Student: How does a binder grip a surface that mixes small hydrophobic patches with exposed charges? The target is the calcium/calmodulin-dependent protein kinase II association-domain protein from Pseudomonadota, and the binder is a nanobody.

Target sequence: MRYLTLIPFACALLASNVHAATSEPCHAASEKEIAGLFDRWNASLQTGNPAKVVANYASKSVLLPTLSNKPRLTADEKADYFVHFLEGKPVGSIDSRSIEVDCNSAVDAGLYTFKFADGKQVKARYTFTYKWSKGQWLITSHHSSAMPEKG

Starting nanobody: QVQLVESGGGLAKPGGSLRLSCVATGTNFIFGNMGWYRQAPGKDRELVAEITLMRNTKYADSVKGRFTISRDDAKNAVYLQMSDLKSEDTAVYYCNIRRPSSPYTPGDTYNYWGQGTRVTVSS

Predicted structure:
Amino acid sequence: MRYLTLIPFACALLASNVHAATSEPCHAASEKEIAGLFDRWNASLQTGNPAKVVANYASKSVLLPTLSNKPRLTADEKADYFVHFLEGKPVGSIDSRSIEVDCNSAVDAGLYTFKFADGKQVKARYTFTYKWSKGQWLITSHHSSAMPEKG
Amino acid sequence: QVQLVESGGGLAKPGGSLRLSCVATGTNFIFGNMGWYRQAPGKDRELVAEITLMRNTKYADSVKGRFTISRDDAKNAVYLQMSDLKSEDTAVYYCNIRRPSSPYTPGDTYNYWGQGTRVTVSS
Repeated sequence: MRYLTLIPFACALLASNVHAATSEPCHAASEKEIAGLFDRWNASLQTGNPAKVVANYASKSVLLPTLSNKPRLTADEKADYFVHFLEGKPVGSIDSRSIEVDCNSAVDAGLYTFKFADGKQVKARYTFTYKWSKGQWLITSHHSSAMPEKG
Repeated sequence: QVQLVESGGGLAKPGGSLRLSCVATGTNFIFGNMGWYRQAPGKDRELVAEITLMRNTKYADSVKGRFTISRDDAKNAVYLQMSDLKSEDTAVYYCNIRRPSSPYTPGDTYNYWGQGTRVTVSS
């Protein structure tokens, strides 16, 4: 009965736990789940609060914004950028998109458009990279660049 | 027009406590670095404590472990909890809210000071 158990169960299965000491188990994610991360980031813009926008970014991450030559490496540097960006009350939308998902990492790249409260629109090229850690997806890099061709 | 209104200064005994408050008015929201500076008679104004929008803090060595800075962005307020006060803490304390010139966002700066609140620590 319990003794047989020791059928020890699977204590062989416990051996598999050893190999994971330094890494997260694979979080199986769909492209729909990754696409939702832009929606989360875009919704954070609607709060008007730069700290809530920066919360989408991993502590070790880089923002390469369209309108600044300087990478934003720290949370304060990212917040500094968003203080200004949020003054225009931007609302983003995806124009085209390509998503790749791997174990605990993802890339979402394409074109997006921001519509501002003054009616202006800005189209840009984007790349978001993400990592799954401690129960959430966070941005590890975000590149946004101007459209180079004028017609 | 942004105005910074300090309160909470006054007289304290050595070992006592005071809590300074500073509230910004004239705008709904300021996303800058907030801080407290002090100027004792005959001395230059010095940084006491600073807190960034993301809550990173910096303290003068002379106050570490005794003073705690905090901020409440919903109220546009910054606070300085002063404990274990010493006679050397006697000074006029000034609230500051600023966004310094940034290599990342050129030209987007502001720097606001309060009028000061006096703290006197004596037996």

Tutor: It must cover the nonpolar side chains while giving polar partners to any charges it buries. All the structures and binding effects here come from computation rather than measurement. Numbering is sequential along each chain, not by an antibody scheme, and every substitution is in the binder.

Student: The first step is L53R/M54W/P103D. In CDR2, L53 rests on target P50, and M54 nestles among target A51, V54, A75, D76 and A79. P103, in CDR3, has no steady partner. What happens?

Tutor: The variant is predicted to bind much more weakly, with no reliable pose. Tryptophan may overfill methionine's niche, and arginine brings charge to a nonpolar contact, but their effects cannot be separated.

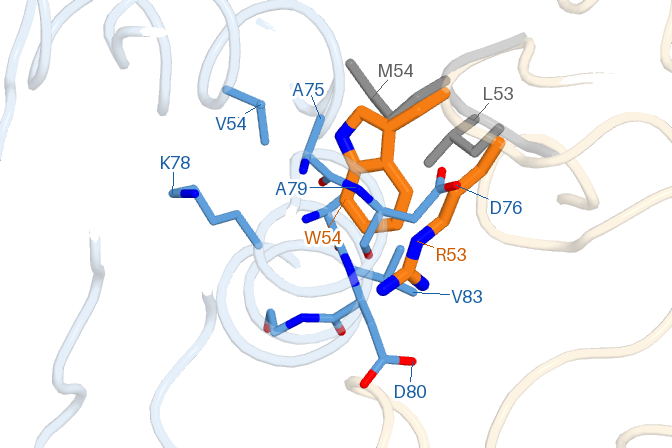
M54W and L53R on the earlier pose near target V54, D76 and A79, with old side chains gray, new ones orange and target residues blue. Only one of the repeated predictions is pictured each time, with dashes for its possible hydrogen bonds; a bond that most other predictions lack is treated as absent in the text.

Student: What about F31Y/L53D/T105M? F31, in CDR1, touches target N49, P50 and V83; L53 touches target P50, and T105 target H84.

Tutor: Expect a weaker binder, whose placement is uncertain. Adding a hydroxyl and a carboxylate around target P50 may bury polar groups without partners.

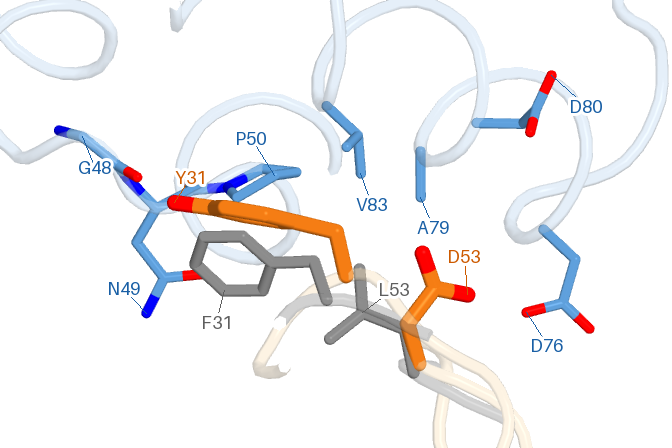
F31Y and L53D on the earlier pose near target N49, P50 and V83.

Student: And F31Y/M54F, changing the contact with target P50 and V83 and the niche by target A75 and A79?

Tutor: Predicted binding is much weaker, and no clear pose emerges. A rigid ring may fit where flexible methionine does only poorly, though F31Y could also contribute.

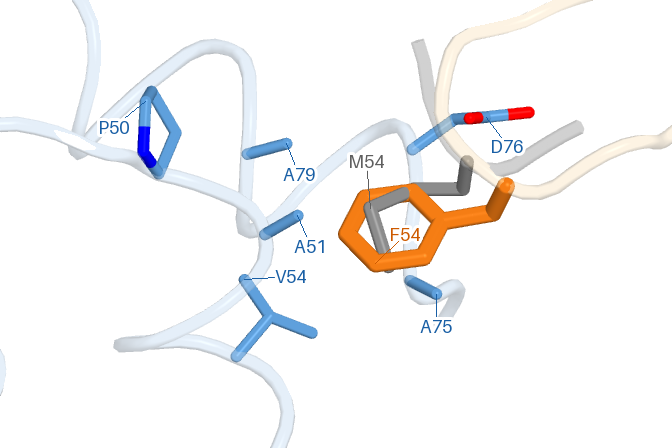
M54F beside target A51, V54, A75 and A79.

Student: Next is I30Q/Y104G. I30 has no steady contact, while Y104 lies against target R72.

Tutor: This is predicted to bind more tightly and becomes the running best. Q30 has no steady partner, and G104 only brushes target L67 and S68. However, binder P103's backbone now hydrogen-bonds to target R72, P100 meets target V83, and R99 trades its salt bridge with target D80 for one with E87. Glycine may let CDR3 resettle, although I30Q is not ruled out.

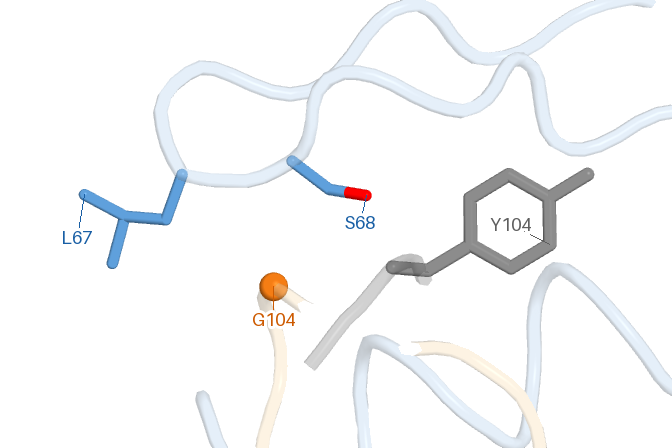
Y104G near target L67 and S68, with the old binder laid onto the new pose.

Student: From there, N56P/R99S? N56 hydrogen-bonds to target D76, and R99 pairs with target E87.

Tutor: The result is expected to be a much weaker binder, lacking a dependable pose. Proline cannot donate a hydrogen bond and serine cannot form a salt bridge, so both acids probably lose partners.

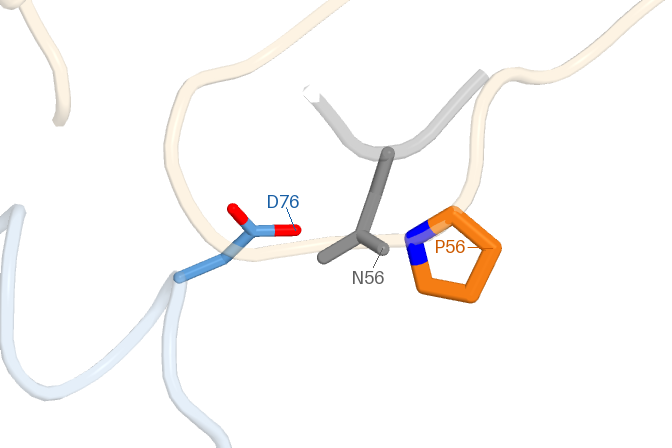
N56P on the earlier pose beside target D76.

Student: How about R99F/P100H/P106W? Besides R99's bridge to target E87, P100 contacts target D80, V83 and H84, and P106 contacts target K70 and R72.

Tutor: It is predicted to bind far more weakly and finds no convincing position. Losing a charge and two loop-stiffening prolines for bulky rings could reshape CDR3.

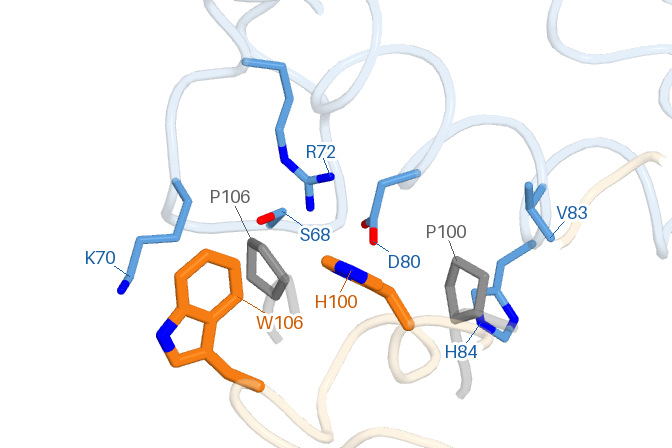
P106W and P100H on the earlier pose near target K70, R72, D80 and H84.

Student: Then N33S/S102N. N33 lacks a steady contact, and S102's backbone hydrogen-bonds to target H84.

Tutor: This pair is expected to make a stronger binder and joins the running best. S33 has no steady partner and N102 merely grazes target H84. Binder L53 moves from target A79 back to P50, and R99 regains target V83. The substituted residues' own contacts do not explain the gain.

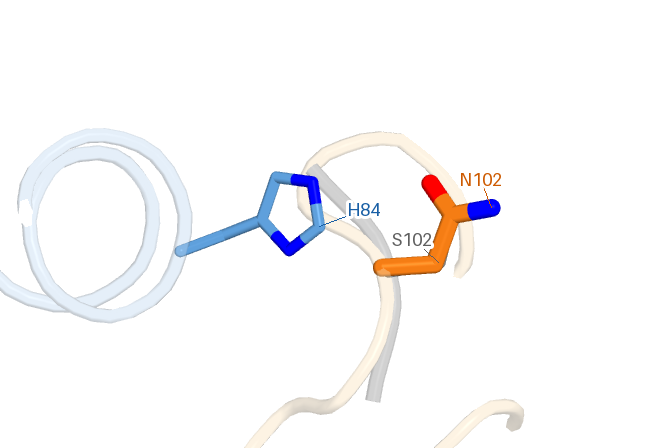
S102N beside target H84.

Student: What does L53A/P103D do? L53 now covers target P50 and A51. P103 lies against target Y81 and H84, its backbone bonded to target R72.

Tutor: Binding is predicted to be much weaker, with the pose unresolved. Alanine may cover too little of the nonpolar patch, while losing proline may loosen CDR3.

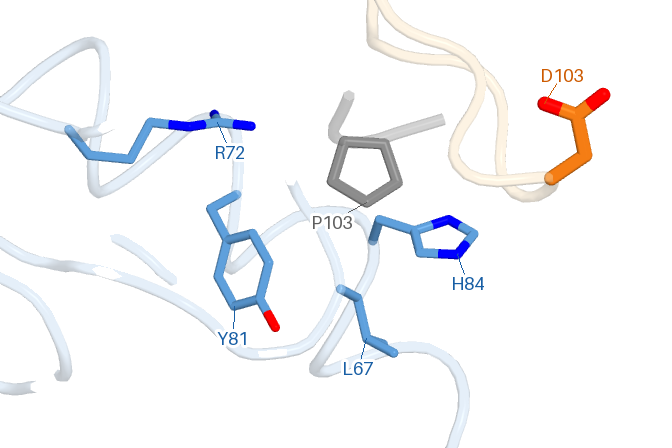
P103D on the earlier pose near target L67, R72, Y81 and H84.

Student: And R99G/P100Q/G104A? R99 contacts target V83 and E87, P100 rests on target D80, and G104 skims target S68.

Tutor: That is expected to be a far weaker binder, with no trustworthy pose. The salt bridge and a rigid proline disappear together, plausibly unsettling the loop.

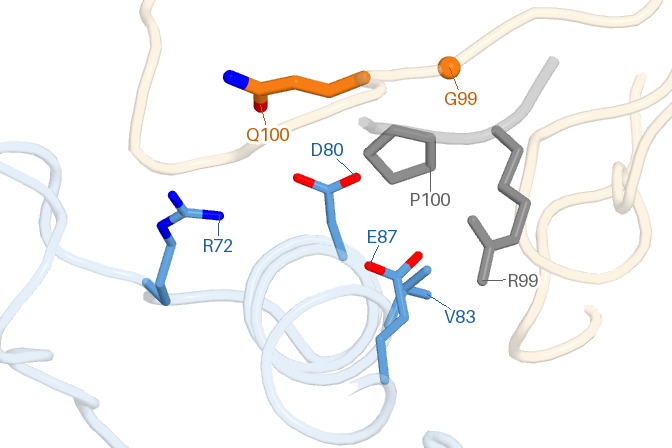
P100Q and R99G near target D80, V83 and E87.

Student: Consider P103D/G104Y. P103 contacts target R72, Y81 and H84, while G104 hardly reaches target S68.

Tutor: It is predicted to bind more weakly. Yet D103 hydrogen-bonds to target S68 and forms a salt bridge with R72, and Y104 lies against target L67, Y81, H84 and F85. Meanwhile, binder P100 loses target D80, and S101 loses its backbone bond to target H84. Those losses may outweigh the attractive new contacts.

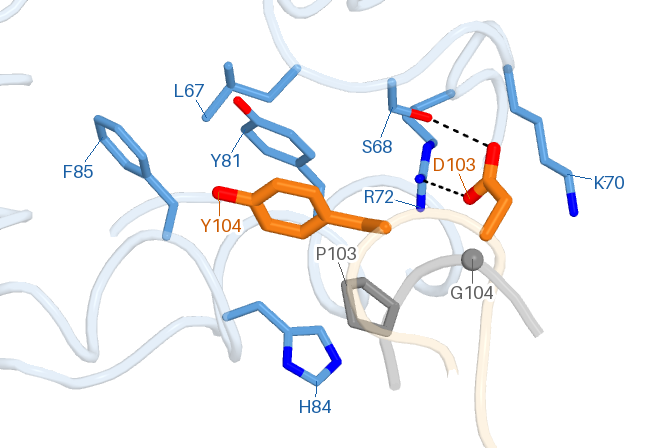
P103D and G104Y near target L67, S68, R72 and H84, with the old binder laid onto the new pose.

Student: What of L53G/N102L? L53 covers target P50 and A51, and N102 grazes target H84.

Tutor: A much weaker binder is expected, without a settled pose. Glycine leaves no side chain to cover the patch, and leucine gives up asparagine's ability to hydrogen-bond; either could matter.

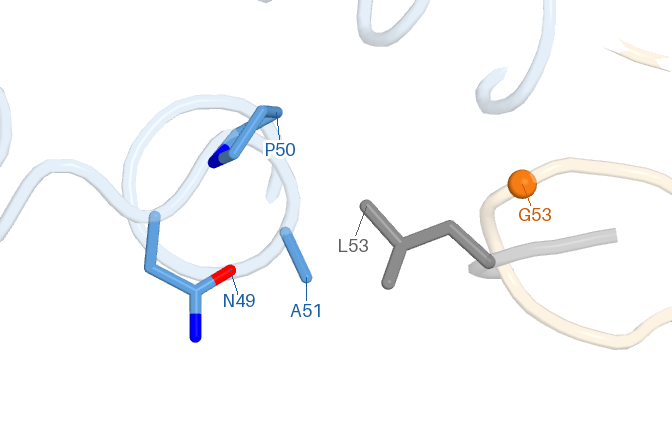
L53G beside target N49, P50 and A51.

Student: And L53F/P103V/P106T? L53 sits on target P50 and A51, P103 on target R72, Y81 and H84, and P106 on target K70.

Tutor: The prediction is far weaker binding and no firm pose. Phenylalanine is hydrophobic, so its shape may be at fault, or the loss of two prolines.

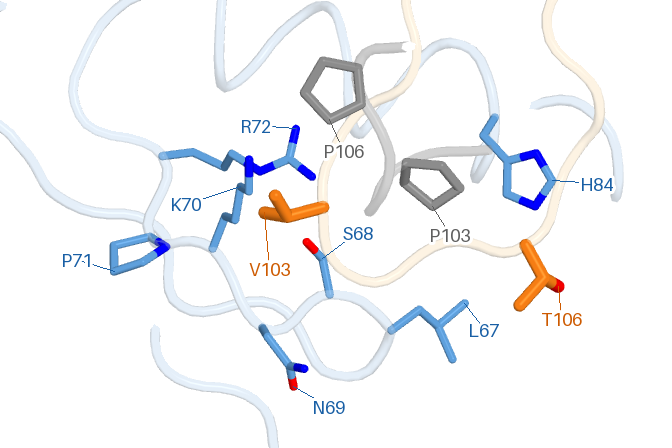
P103V and P106T on the earlier pose near target K70, R72 and H84.

Student: How does L53T/R99N fare, given L53's contact with target P50 and A51, and R99's with target V83 and E87?

Tutor: It is predicted to bind much more weakly, with no assured placement. Both replacements are shorter, probably covering less nonpolar surface, and asparagine has no charge to offer target E87.

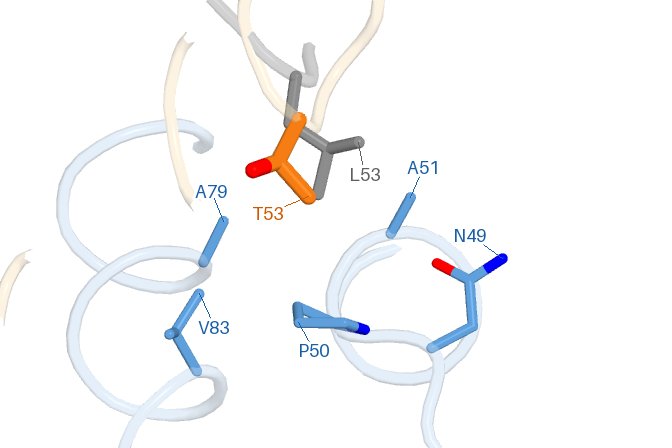
L53T near target P50, A51 and A79.

Student: Now N56D/R99N, at the binder's hydrogen bond to target D76 and its salt bridge to target E87?

Tutor: Expect a far weaker binder, again without a credible pose. Aspartate likely repels target D76, while R99N removes a positive charge facing the same acidic helix.

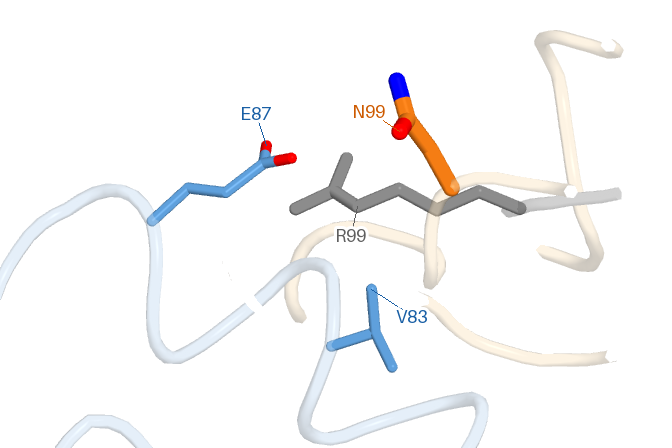
R99N on the earlier pose near target V83 and E87.

Student: What about T52S/L53V/M54D? T52 hydrogen-bonds to target D76, L53 covers target P50 and A51, and M54 fills the neighboring niche.

Tutor: This is predicted to bind far more weakly, and its position is unclear. Serine and valine each shed a carbon, but the likelier problem is aspartate in a largely nonpolar niche beside target D76.

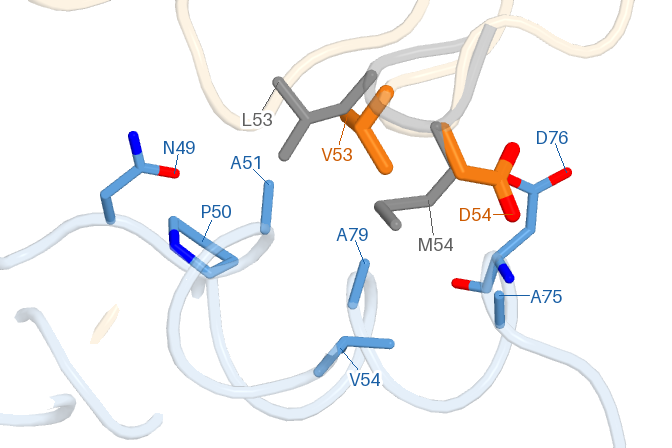
M54D and L53V on the earlier pose near target P50, V54, D76 and A79.

Student: And Q30I/N102S/T105D? Q30 and T105 have no steady partners, and N102 grazes target H84.

Tutor: It is predicted to bind about as tightly, so the running best stands. I30 reaches target P50, V83 and E87, but binder F31 loses target G48, N49 and P50, perhaps an even trade. S102 still grazes target H84, and D105 has no steady partner.

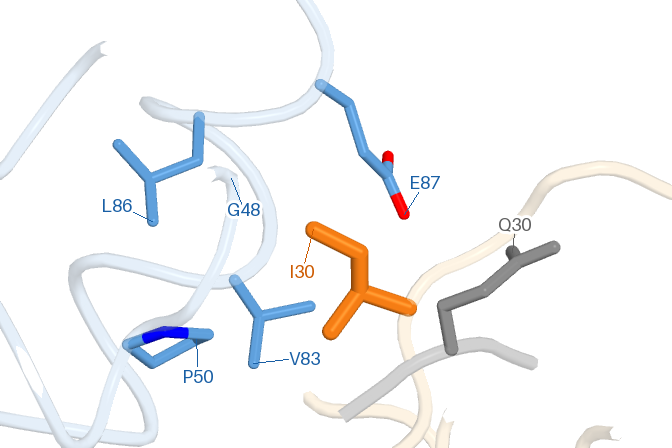
Q30I near target P50, V83 and E87, with the old binder laid onto the new pose.

Student: Then P103D/G104Y/Y110N? P103 contacts target R72, Y81 and H84, G104 skims target S68, and Y110 has no steady contact.

Tutor: This is expected to be a stronger binder and becomes the running best. D103 hydrogen-bonds to target S68 and the backbone of N69, and Y104 rests on target L67. Binder Q30 takes over target G48 and P50 from F31. Since P103D/G104Y alone is predicted to weaken binding, Y110N makes the difference in this combination. N110 has no steady target contact, so it may act through the loop's shape.

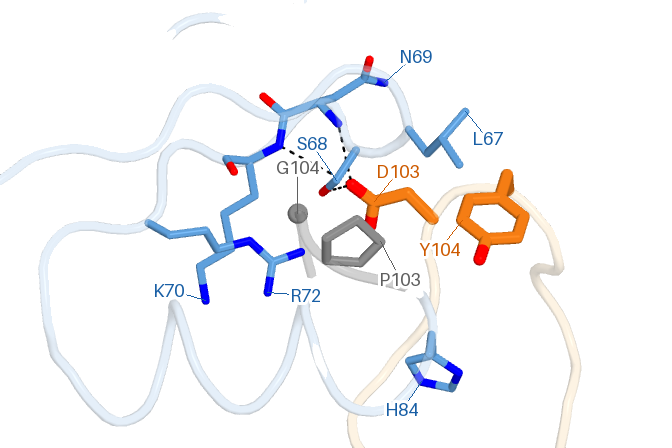
P103D and G104Y near target L67, S68 and N69, with the old binder laid onto the new pose.

Student: Which design comes out best overall?

Tutor: That one, carrying I30Q/N33S/S102N/P103D/Y110N, with tyrosine restored at 104. It is predicted to bind much more tightly than the start, though its modelled interface is only moderately certain.

Final nanobody: QVQLVESGGGLAKPGGSLRLSCVATGTNFQFGSMGWYRQAPGKDRELVAEITLMRNTKYADSVKGRFTISRDDAKNAVYLQMSDLKSEDTAVYYCNIRRPSNDYTPGDTNNYWGQGTRVTVSS

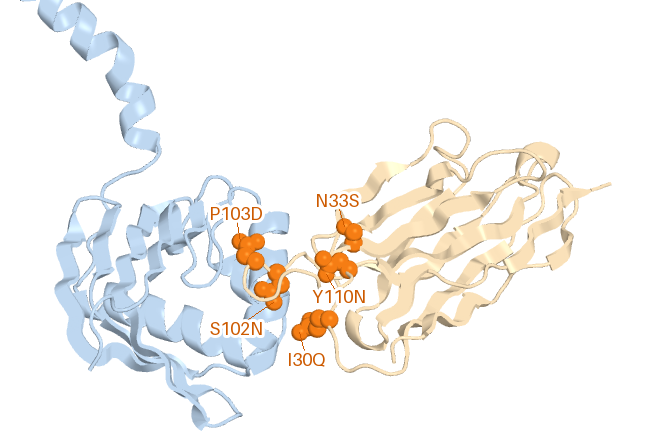
The final complex, with the target pale blue, the binder pale orange and side chains that differ from the start as orange spheres.

Student: So what does this target want from a binder?

Tutor: The predictions favor keeping CDR2 intact: leucine at 53 on target P50, flexible methionine at 54 among target A51, V54, A75 and A79, and neutral hydrogen-bond donors at 52 and 56 for target D76. In CDR3, they favor arginine at 99 for target E87, proline at 100 against target D80 and V83, and asparagine at 102 bonding to target H84. Aspartate at 103 and tyrosine at 104 suit the target's L67 to N69 loop when accompanied by Y110N, and glutamine at 30 can bond to target G48's backbone.

They disfavor rings or charge at 54, an acid at 56, and replacing L53, R99 or P100. Those substitutions always come with others, so each warning is an inference from the combined results.